# Mutating an antibody Fv against a bacterial ABM domain-containing protein

The target was a bacterial ABM domain-containing protein, or possibly one domain of it: MSIGRVTVLEFQSPEDVDAAEAYYEKIRDQAFPTLELVLNIRTGPTSLMSIATYPSYDAAARNLPARQVFQKEVRARVTDTFYHEGDITYFFQNAVPVVEKERQP

The starting binder was an antibody Fv, made of a VH and a VL chain: VH: QVQLKQSDAELVKPGASVKISCKASGYKIENGQVHWVKQKPEQGLDWIGYIQAMEDDIKYNEKFKDKVTLTADKSSSTASMHLNSLTSEDSAVYFCKRSVLHSDYWGQGTTLTVSS VL: DILMTQSHKFMSTSVGDRVSITCKASQDILSNLAWYQQKPGRSPKVLIYSATNRATGVPDRFTGSGSGTDFTLTISNVQSEDLTDYFCQQKYNDPRTFGVGTKLELK

The two are predicted to dock like this:
Amino acid sequence: MSIGRVTVLEFQSPEDVDAAEAYYEKIRDQAFPTLELVLNIRTGPTSLMSIATYPSYDAAARNLPARQVFQKEVRARVTDTFYHEGDITYFFQNAVPVVEKERQP
Amino acid sequence: QVQLKQSDAELVKPGASVKISCKASGYKIENGQVHWVKQKPEQGLDWIGYIQAMEDDIKYNEKFKDKVTLTADKSSSTASMHLNSLTSEDSAVYFCKRSVLHSDYWGQGTTLTVSS
Amino acid sequence: DILMTQSHKFMSTSVGDRVSITCKASQDILSNLAWYQQKPGRSPKVLIYSATNRATGVPDRFTGSGSGTDFTLTISNVQSEDLTDYFCQQKYNDPRTFGVGTKLELK
């Protein structure tokens, strides 16, 4: 069962949130090869909550060096951090409308 | 129901070392930054530093970097602050704290008295 | 280090009044300021984060305002339990620094 990793970052300014997301997009595929899904939520002008999923706790733990590289890049812009990992016990993603889905297979 | 429980008050002699502990319940100690703050009577609060154990991220106020060592033990869910070479200027109440989604959780404080 | 100045160490008020506590930063900190309440013998409790946002469970009579260098905590309809100490803290640069506090007393 996949696990979820919740990251909350508080930034000095809204522009710093944009810069951090742009940097993440640049490095994501190389730095985090076991990433299954990531959702970012702007919980305030300077607040970012990120929910990422991985196949296992070990897969997420192996990304620590890459996370530290990311953290160094954004460190001067971040005023607080929170990290949490847990089992994913419920997941649902709604399908596209039947008309849209039938056009896709 | 996040709780931080700190170790008991300490009375120590100048020159000694002491460890103040902060045990977390209701969450894993390594999930957030654990901050340490010094408060002397009639004086303000001094930020000492933090440890974020999941990410091996430790930062010190330069004022305290030669006085303090911050550690965490994930298996016991306990953060610790080690103070060395104690003097009377180290007598204070020391707090551990952390934020969870913009709510702070503070330990009850540990009174350290350095007396000859 | 960023100096945080609370110009009044003591302020007198009455239950039911409106009072404003001020905090000035020695440089621009944008909105990176928190307000704390501390009762005697107790740990600090966060009231306001990011200058204007009320922490969870904090009554709406507490309002934070300001940005840049000048910040205000306003308490409307002061209650008896509000007669205690208030500190500001900047989280913009390390070392994070606190104001010396303002004690709110009964007139």
């Amino acid at each position: 069962m996949s696990i979820g990793r919740v990251t909350v970052l508080e930034f000095q300014s809204p522009e710093d949130v944009d810069a951090a997301e742009a940097y993440y997009e640049k490095i994501r595929d190389q730095a985090f090869p076991t990433l299954e899904l990531v959702l970012n939520i702007r919980t305030g002008p300077t607040s970012l909550m990120s929910i990422a999923t991985y196949p296992s706790y070990d897969a997420a733990a192996r990304n620590l060096p890459a996370r530290q590289v990311f953290q160094k890049e954004v460190r001067a812009r971040v005023t607080d951090t929170f990290y949490h990992e847990g089992d994913i016990t419920y997941f649902f993603q709604n399908a596209v409308p039947v008309v849209e889905k039938e056009r896709q297979p | 129901q996040v709780q931080l429980k700190q170790s008991d008050a300490e009375l120590v002699k100048p020159g000694a070392s002491v460890k103040i502990s902060c045990k977390a319940s209701g969450y894993k100690i390594e999930n957030g930054q654990v901050h340490w703050v010094k408060q002397k009577p009639e004086q303000g609060l001094d930020w000492i530093g933090y440890i974020q154990a999941m990410e091996d991220d430790i930062k010190y106020n330069e004022k305290f970097k030669d006085k303090v060592t911050l550690t965490a033990d994930k298996s016991s869910s306990t953060a610790s602050m080690h103070l060395n070479s104690l003097t009377s200027e180290d007598s204070a109440v020391y707090f551990c704290k952390r934020s969870v989604l913009h709510s702070d959780y503070w330990g009850q404080g540990t009174t350290l008295t350095v007396s000859s | 280090d960023i100096l945080m100045t609370q110009s009044h160490k003591f302020m007198s008020t009455s239950v039911g009044d409106r009072v404003s506590i001020t905090c000035k930063a020695s440089q621009d900190i944008l909105s990176n300021l928190a307000w704390y309440q501390q009762k005697p013998g107790r740990s600090p409790k966060v009231l306001i984060y990011s200058a204007t946002n009320r922490a969870t469970g904090v009554p709406d009579r507490f309002t934070g305002s300001g940005s840049g260098t000048d910040f205000t905590l306003t308490i409307s309809n002061v209650q008896s339990e509000d007669l205690t100490d208030y500190f500001c803290q900047q989280k913009y640069n390390d070392p994070r620094t606190f104001g010396v506090g303002t004690k709110l007393e009964l007139k």

All structures and binding outcomes here came from computational prediction, and none was measured in an experiment. Residues are numbered sequentially along each chain, not by an antibody scheme. Binder residues carry a VH or VL label, and the rest belong to the target.

The site centred on a target strand running from Thr79 to His84, where VH Asn31 paired backbone to backbone with Tyr83. CDR-H2 reached a helix bearing Gln68, Gln71 and Arg75, while VL met a loop at Gln12.

## VH glutamate 55 to threonine

The first design changed VH glutamate 55 to threonine, and predicted affinity decreased. The glutamate had formed salt bridges with Arg5 and Arg67, hydrogen-bonded to Gln68 and Gln71, and rested against Tyr83. A short, neutral threonine probably could not replace that reach and charge, though the mutant complex was too uncertain to inspect.

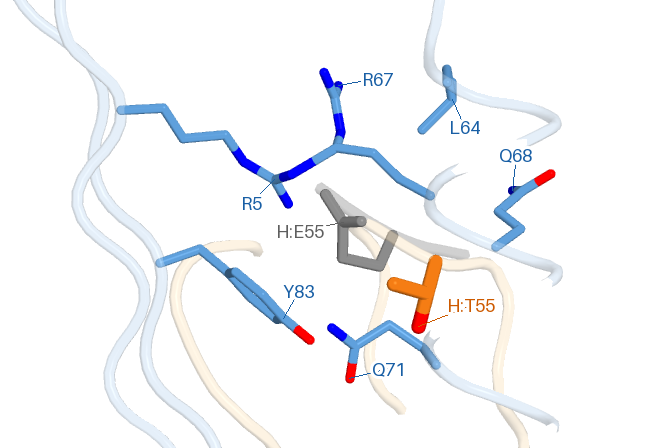
VH glutamate 55 to threonine, with the old side chain gray, the new one orange, and target residues including Arg5, Arg67 and Tyr83 blue. These views use one predicted model apiece and draw its polar contacts as dashes; the text goes by what most predictions agree on, which may be fewer bonds.

## VH serine 99 to histidine, VL arginine 96 to tyrosine

Pairing VH serine 99 to histidine with VL arginine 96 to tyrosine gave a predicted loss. The serine had only grazed Asp80, while the arginine had hydrogen-bonded to the Thr79 backbone. Either new ring may have fitted poorly, but the binder could not be placed reliably.

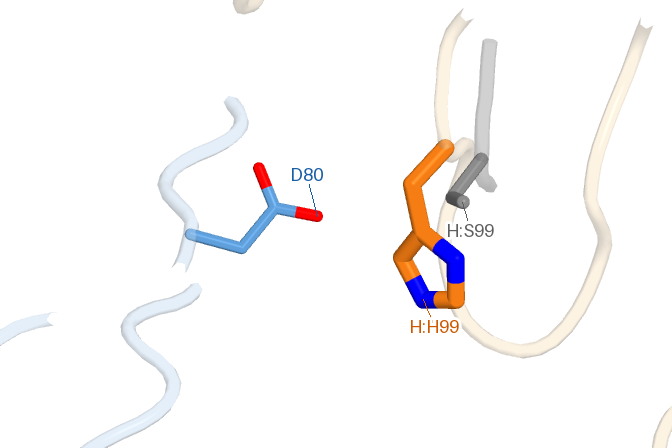
VH serine 99 to histidine, beside target Asp80.

## VH aspartate 57 to tryptophan

Predicted affinity decreased when VH aspartate 57 became tryptophan. The aspartate had formed a salt bridge with Arg75, which an uncharged indole cannot do. That is a plausible cause, although no dependable structure emerged to support it.

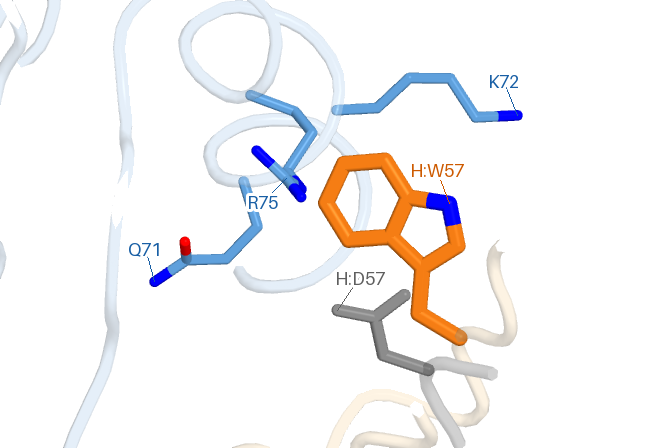
VH aspartate 57 to tryptophan, near target Gln71, Lys72 and Arg75.

## VH arginine 98 to methionine

Mutating VH arginine 98 to methionine produced a large predicted gain. The arginine had lain against Phe82, whereas the methionine made no lasting target contact. Elsewhere, VH Tyr27 settled onto Phe82 and VH Leu101 onto Val8, while VH Asn31 stopped packing against Tyr83.

The benefit therefore looked indirect: removing a charge beside a hydrophobic patch may have let neighbouring residues cover it. This replaced the starting Fv as the best design so far.

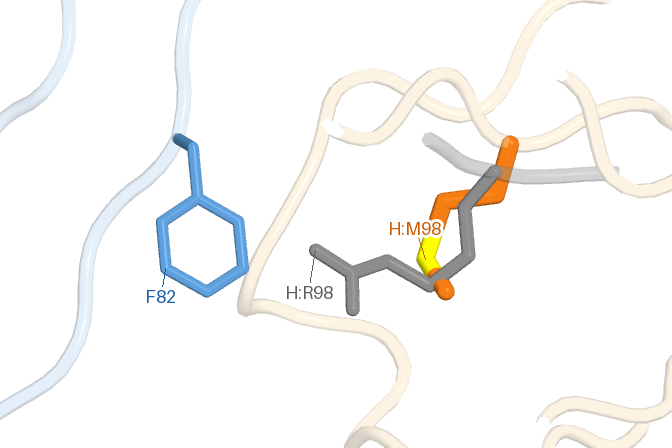
VH arginine 98 to methionine, with target Phe82.

## VH tyrosine 50 to glutamate, VH glutamine 52 to tryptophan, VL aspartate 94 to tyrosine

The next design combined VH tyrosine 50 to glutamate, VH glutamine 52 to tryptophan and VL aspartate 94 to tyrosine, for a predicted loss. Around Arg75, the salt bridge passed from VL 94 to VH 50, and the tyrosine hydrogen bond went the other way.

VH Trp52 lay against Arg75, Val78 and Thr81, whereas the glutamine had touched Tyr83. Nearby, VH Glu55 lost contacts with Arg5, Gln68 and Tyr83. The new packing may not have repaid that disturbance, but no single mutation could be blamed.

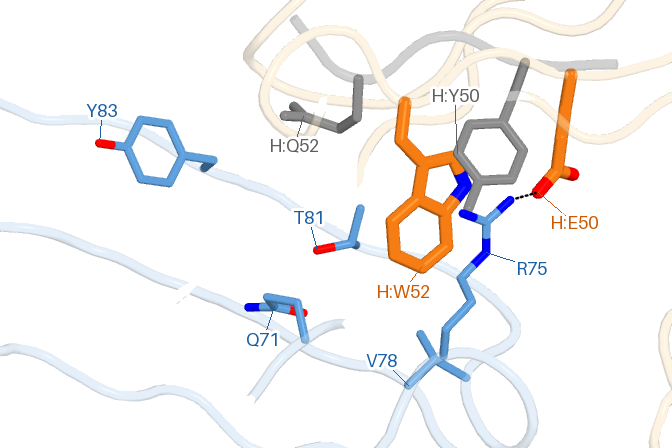
VH glutamine 52 to tryptophan and VH tyrosine 50 to glutamate, with target Arg75, Val78, Thr81 and Tyr83.

## VH aspartate 104 to glutamate, VL asparagine 93 to serine

With VH aspartate 104 to glutamate and VL asparagine 93 to serine, predicted affinity was essentially unchanged. Neither acid at VH 104 engaged the target, and VL 93 gave up only a faint touch on Gln12. These conservative, peripheral mutations were not kept.

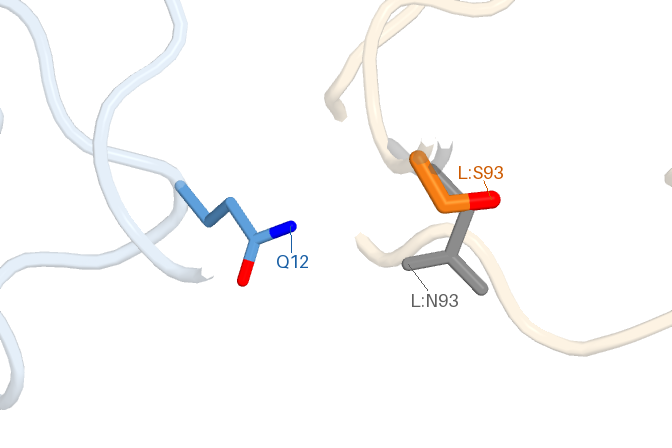
VL asparagine 93 to serine, near target Gln12.

## VH tyrosine 50 to leucine, VL leucine 30 to isoleucine

Changing VH tyrosine 50 to leucine and VL leucine 30 to isoleucine caused a large predicted loss. The tyrosine had packed against Arg75 and hydrogen-bonded to it, and leucine did neither. VL Ile30 sat more firmly on Ser13, and VL Arg96 gained packing on Thr79. Losing the tyrosine, as a contact or as support for nearby loops, was the likelier cause, though it was not tested alone.

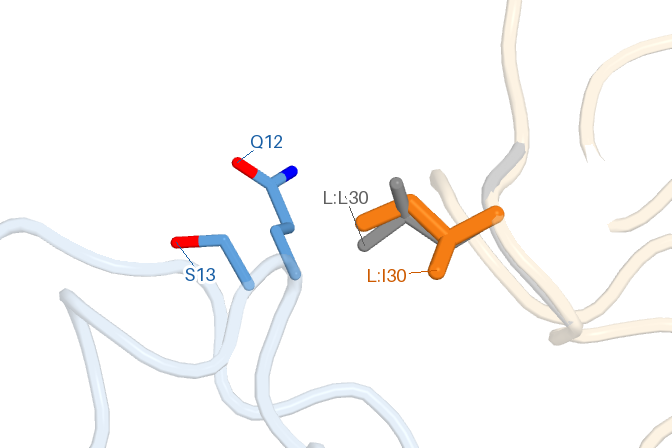
VL leucine 30 to isoleucine near target Gln12 and Ser13, with the old binder overlaid on the new pose.

## VH leucine 101 to tryptophan

On its own, VH leucine 101 to tryptophan decreased predicted affinity. The leucine had covered Val8, but the tryptophan lay on Thr43 and Met49. VH Asn31 lost its Phe82 packing and a hydrogen bond to the Tyr83 backbone, while contacts appeared at His84 and Glu85. In this background, the larger ring seemed to shift the binder along the strand.

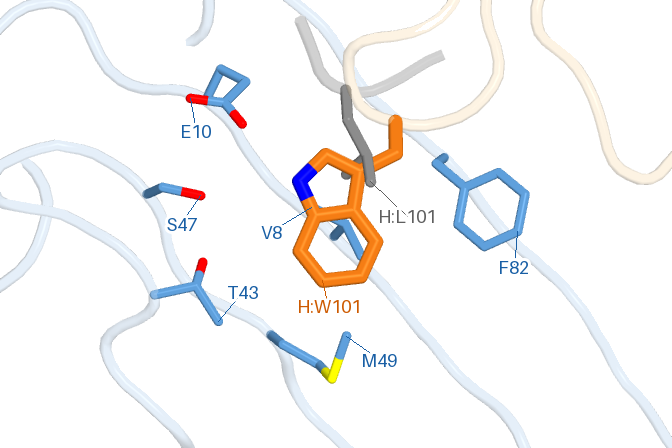
VH leucine 101 to tryptophan, among target Val8, Thr43, Met49 and Phe82.

## VH methionine 54 to phenylalanine

Turning VH methionine 54 to phenylalanine led to a predicted loss. The ring kept the methionine's contact with Tyr83 and added Leu64 and Arg67, but neighbouring VH Glu55 lost its salt bridge to Arg5. A rigid ring may have suited this spot less well than a flexible chain.

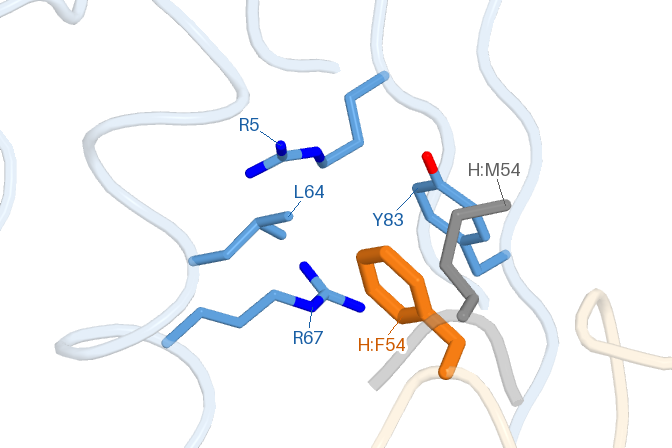
VH methionine 54 to phenylalanine, with target Arg5, Leu64, Arg67 and Tyr83.

## VL asparagine 32 to isoleucine

The mutation of VL asparagine 32 to isoleucine lowered predicted affinity. Isoleucine still touched Gln12 and also reached Thr79, but lacked the asparagine's hydrogen bond to the Gln12 backbone. VH Asn31 also slipped from Phe82 toward His84, losing a hydrogen bond to Tyr83. The target loop's backbone probably needed a polar partner.

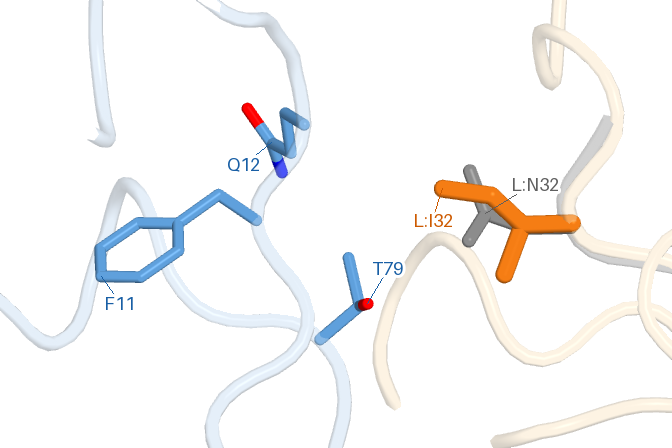
VL asparagine 32 to isoleucine near target Phe11, Gln12 and Thr79, with the old binder overlaid on the new pose.

## VH asparagine 31 to proline

Changing VH asparagine 31 to proline brought a predicted loss. Proline preserved the backbone pairing with Tyr83 and the Phe82 contact, and added His84. However, the asparagine's additional hydrogen bond to the Tyr83 backbone disappeared, and VH Val100 came off Phe82. Proline's rigidity and lack of a polar side chain could both have contributed.

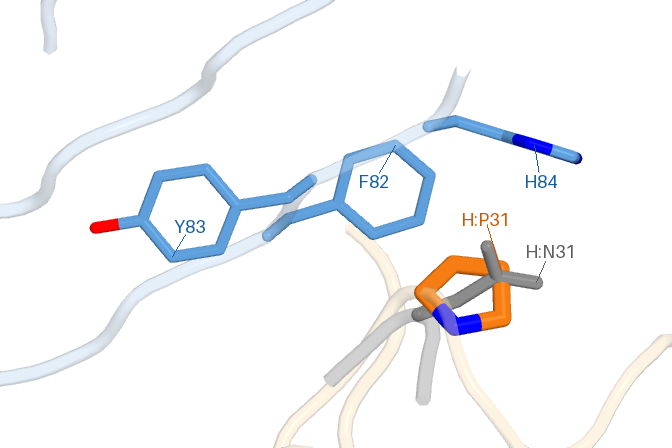
VH asparagine 31 to proline, beside target Phe82, Tyr83 and His84.

## VH asparagine 31 to glutamate, VH glutamine 33 to arginine

Together, VH asparagine 31 to glutamate and VH glutamine 33 to arginine increased predicted affinity. VH Glu31 retained the backbone pairing, lay along Phe82, Tyr83 and His84, and hydrogen-bonded to His84. Where the glutamine had only skimmed the strand, VH Arg33 bonded to the Thr79 backbone and packed against Asp80.

VH Glu55 also switched partners, leaving Arg5, Arg67 and Gln68 to bond with Arg75, Thr81 and Tyr83. Longer polar side chains plausibly gripped more of the strand, although their separate contributions were unknown. Both were carried forward with VH Met98 in the best design so far.

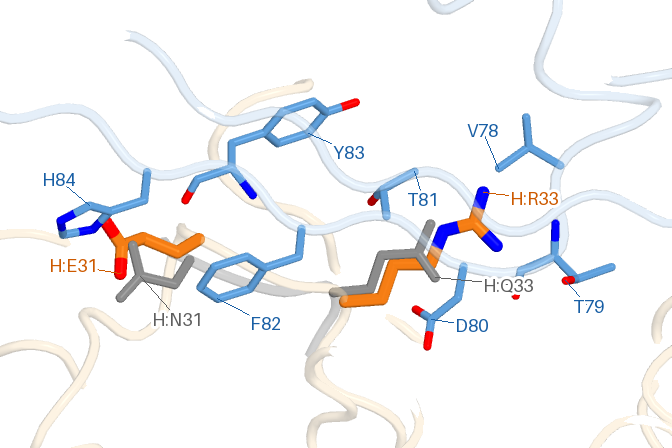
VH asparagine 31 to glutamate and VH glutamine 33 to arginine, along target Val78 to His84.

## VH glycine 32 to leucine, VH tyrosine 50 to valine

Combining VH glycine 32 to leucine with VH tyrosine 50 to valine sharply decreased predicted affinity. Direct contacts explained little: the glycine had merely brushed Thr81 and Phe82, the tyrosine no longer held the target, and neither replacement engaged it. Yet VH Glu31 lost its packing on Phe82, VH Arg33 its bond to Thr79, and VH Gln52 its contact with Tyr83. One or both original residues may have maintained loop shape.

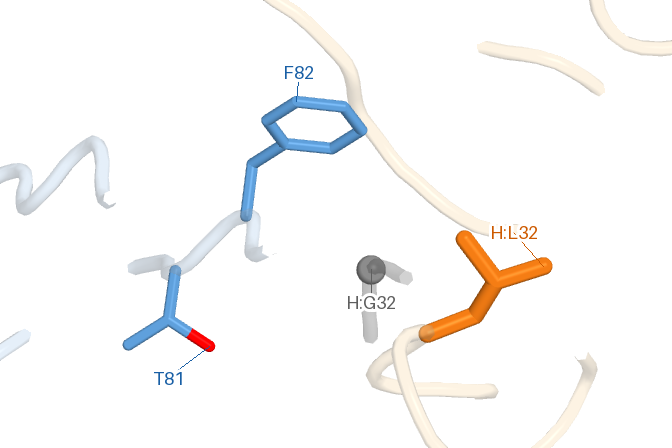
VH glycine 32 to leucine, near target Thr81 and Phe82.

## VH glutamine 52 to threonine

A design changing only VH glutamine 52 to threonine showed a large predicted loss. The glutamine had rested on Tyr83, while threonine scarcely reached Thr81. VH Glu55 lost its bonds to Arg75, Thr81 and Tyr83, and CDR-H2 turned toward Leu64, Arg67 and Gln68. Glutamine's length and slim shape probably helped hold the loop against the strand.

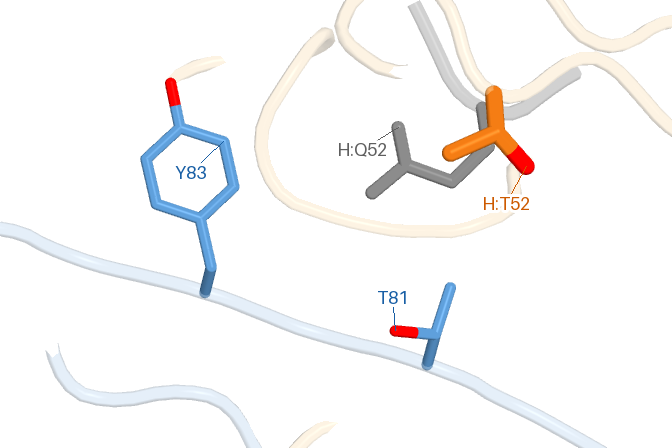
VH glutamine 52 to threonine, with target Thr81 and Tyr83.

## VH glutamate 55 to asparagine, VH aspartate 56 to methionine

After VH glutamate 55 to asparagine and VH aspartate 56 to methionine, predicted affinity decreased steeply. The glutamate's contacts with Gln71, Arg75, Thr81 and Tyr83 gave way to packing on Gln68 alone. VH 56 had no stable contact before or after. VH Gln52 left Tyr83, and VH Lys59 ended up near the similarly charged Arg75. Removing both acids likely made the loop a poorer match for this arginine-rich surface.

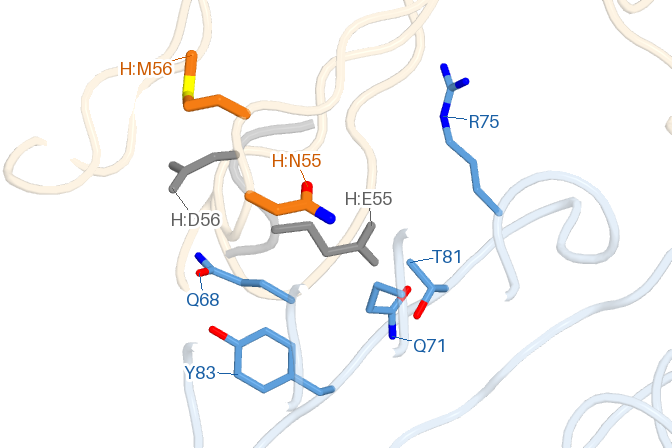
VH glutamate 55 to asparagine and VH aspartate 56 to methionine, with target Gln68, Gln71, Arg75, Thr81 and Tyr83.

## VH serine 99 to threonine, VH leucine 101 to tryptophan, VL asparagine 32 to histidine

Introducing VH serine 99 to threonine, VH leucine 101 to tryptophan and VL asparagine 32 to histidine yielded a predicted gain, and all three were kept. VH Thr99 turned a glancing contact with Asp80 into a hydrogen bond. VH Trp101 kept the leucine's contacts with Val8 and Met49 and added Val6 and Phe82. VL His32 preserved the Gln12 backbone bond, added one to the Phe11 backbone, and reached Glu10 and Thr46. Elsewhere, VH Met54 gained a backbone hydrogen bond with Gln68, and VH Glu55 lost its Arg75 salt bridge.

The same tryptophan had earlier missed Val8 and given a predicted loss. Its fit apparently depended on the surrounding mutations, and the gain could not be assigned to any one change.

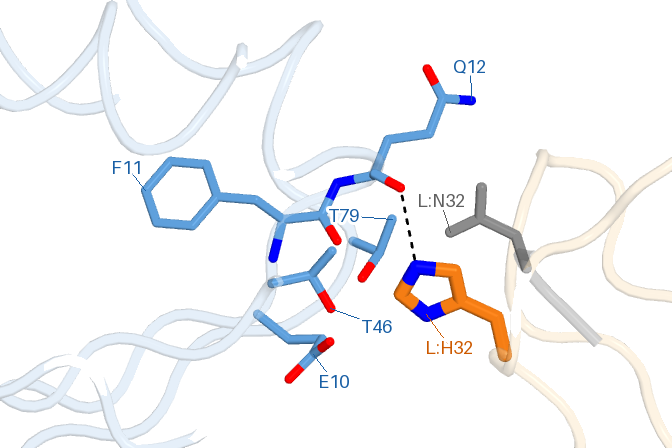
VL asparagine 32 to histidine, among target Glu10, Phe11, Gln12 and Thr46.

## The final design

That design was the best overall: VH: QVQLKQSDAELVKPGASVKISCKASGYKIEEGRVHWVKQKPEQGLDWIGYIQAMEDDIKYNEKFKDKVTLTADKSSSTASMHLNSLTSEDSAVYFCKMTVWHSDYWGQGTTLTVSS VL: DILMTQSHKFMSTSVGDRVSITCKASQDILSHLAWYQQKPGRSPKVLIYSATNRATGVPDRFTGSGSGTDFTLTISNVQSEDLTDYFCQQKYNDPRTFGVGTKLELK

It carried VH Glu31, VH Arg33, VH Met98, VH Thr99, VH Trp101 and VL His32. Its interface was confidently modelled, and its predicted gain over the start was large.

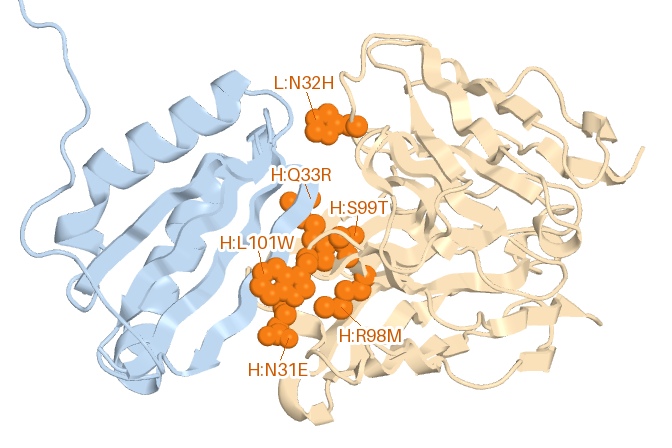
The whole final complex, with the target pale blue, the binder pale orange, and side chains that differ from the start as orange spheres.

## What this target wants from a binder

The predictions favored polar partners along the strand from Thr79 to His84: backbone pairing and a glutamate at VH 31, arginines at VH 33 and VL 96 for the Thr79 backbone, and a small hydroxyl side chain at VH 99 for Asp80. Over Val6, Val8, Met49 and Phe82, they favored hydrophobic cover from VH Tyr27, VH Val100 and, in a suitable background, VH Trp101. Methionine in place of arginine at VH 98 was the only predicted gain traced to a single mutation.

On the helix side, the preferred CDR-H2 stayed acidic, with VH Asp57 facing Arg75 and VH Glu55 reaching Thr81 and Tyr83, alongside VH Gln52 and a flexible VH Met54. At the Gln12 loop, the predictions favored a VL 32 side chain able to hydrogen-bond to the backbone.

They argued against removing the CDR-H2 acids, shortening VH Gln52, or putting phenylalanine at VH 54, proline at VH 31 or isoleucine at VL 32. Every design replacing VH Tyr50 or VH Gly32 also lost predicted affinity, though always with other mutations present. Extra packing tended not to help when it cost polar bonds without supplying new ones.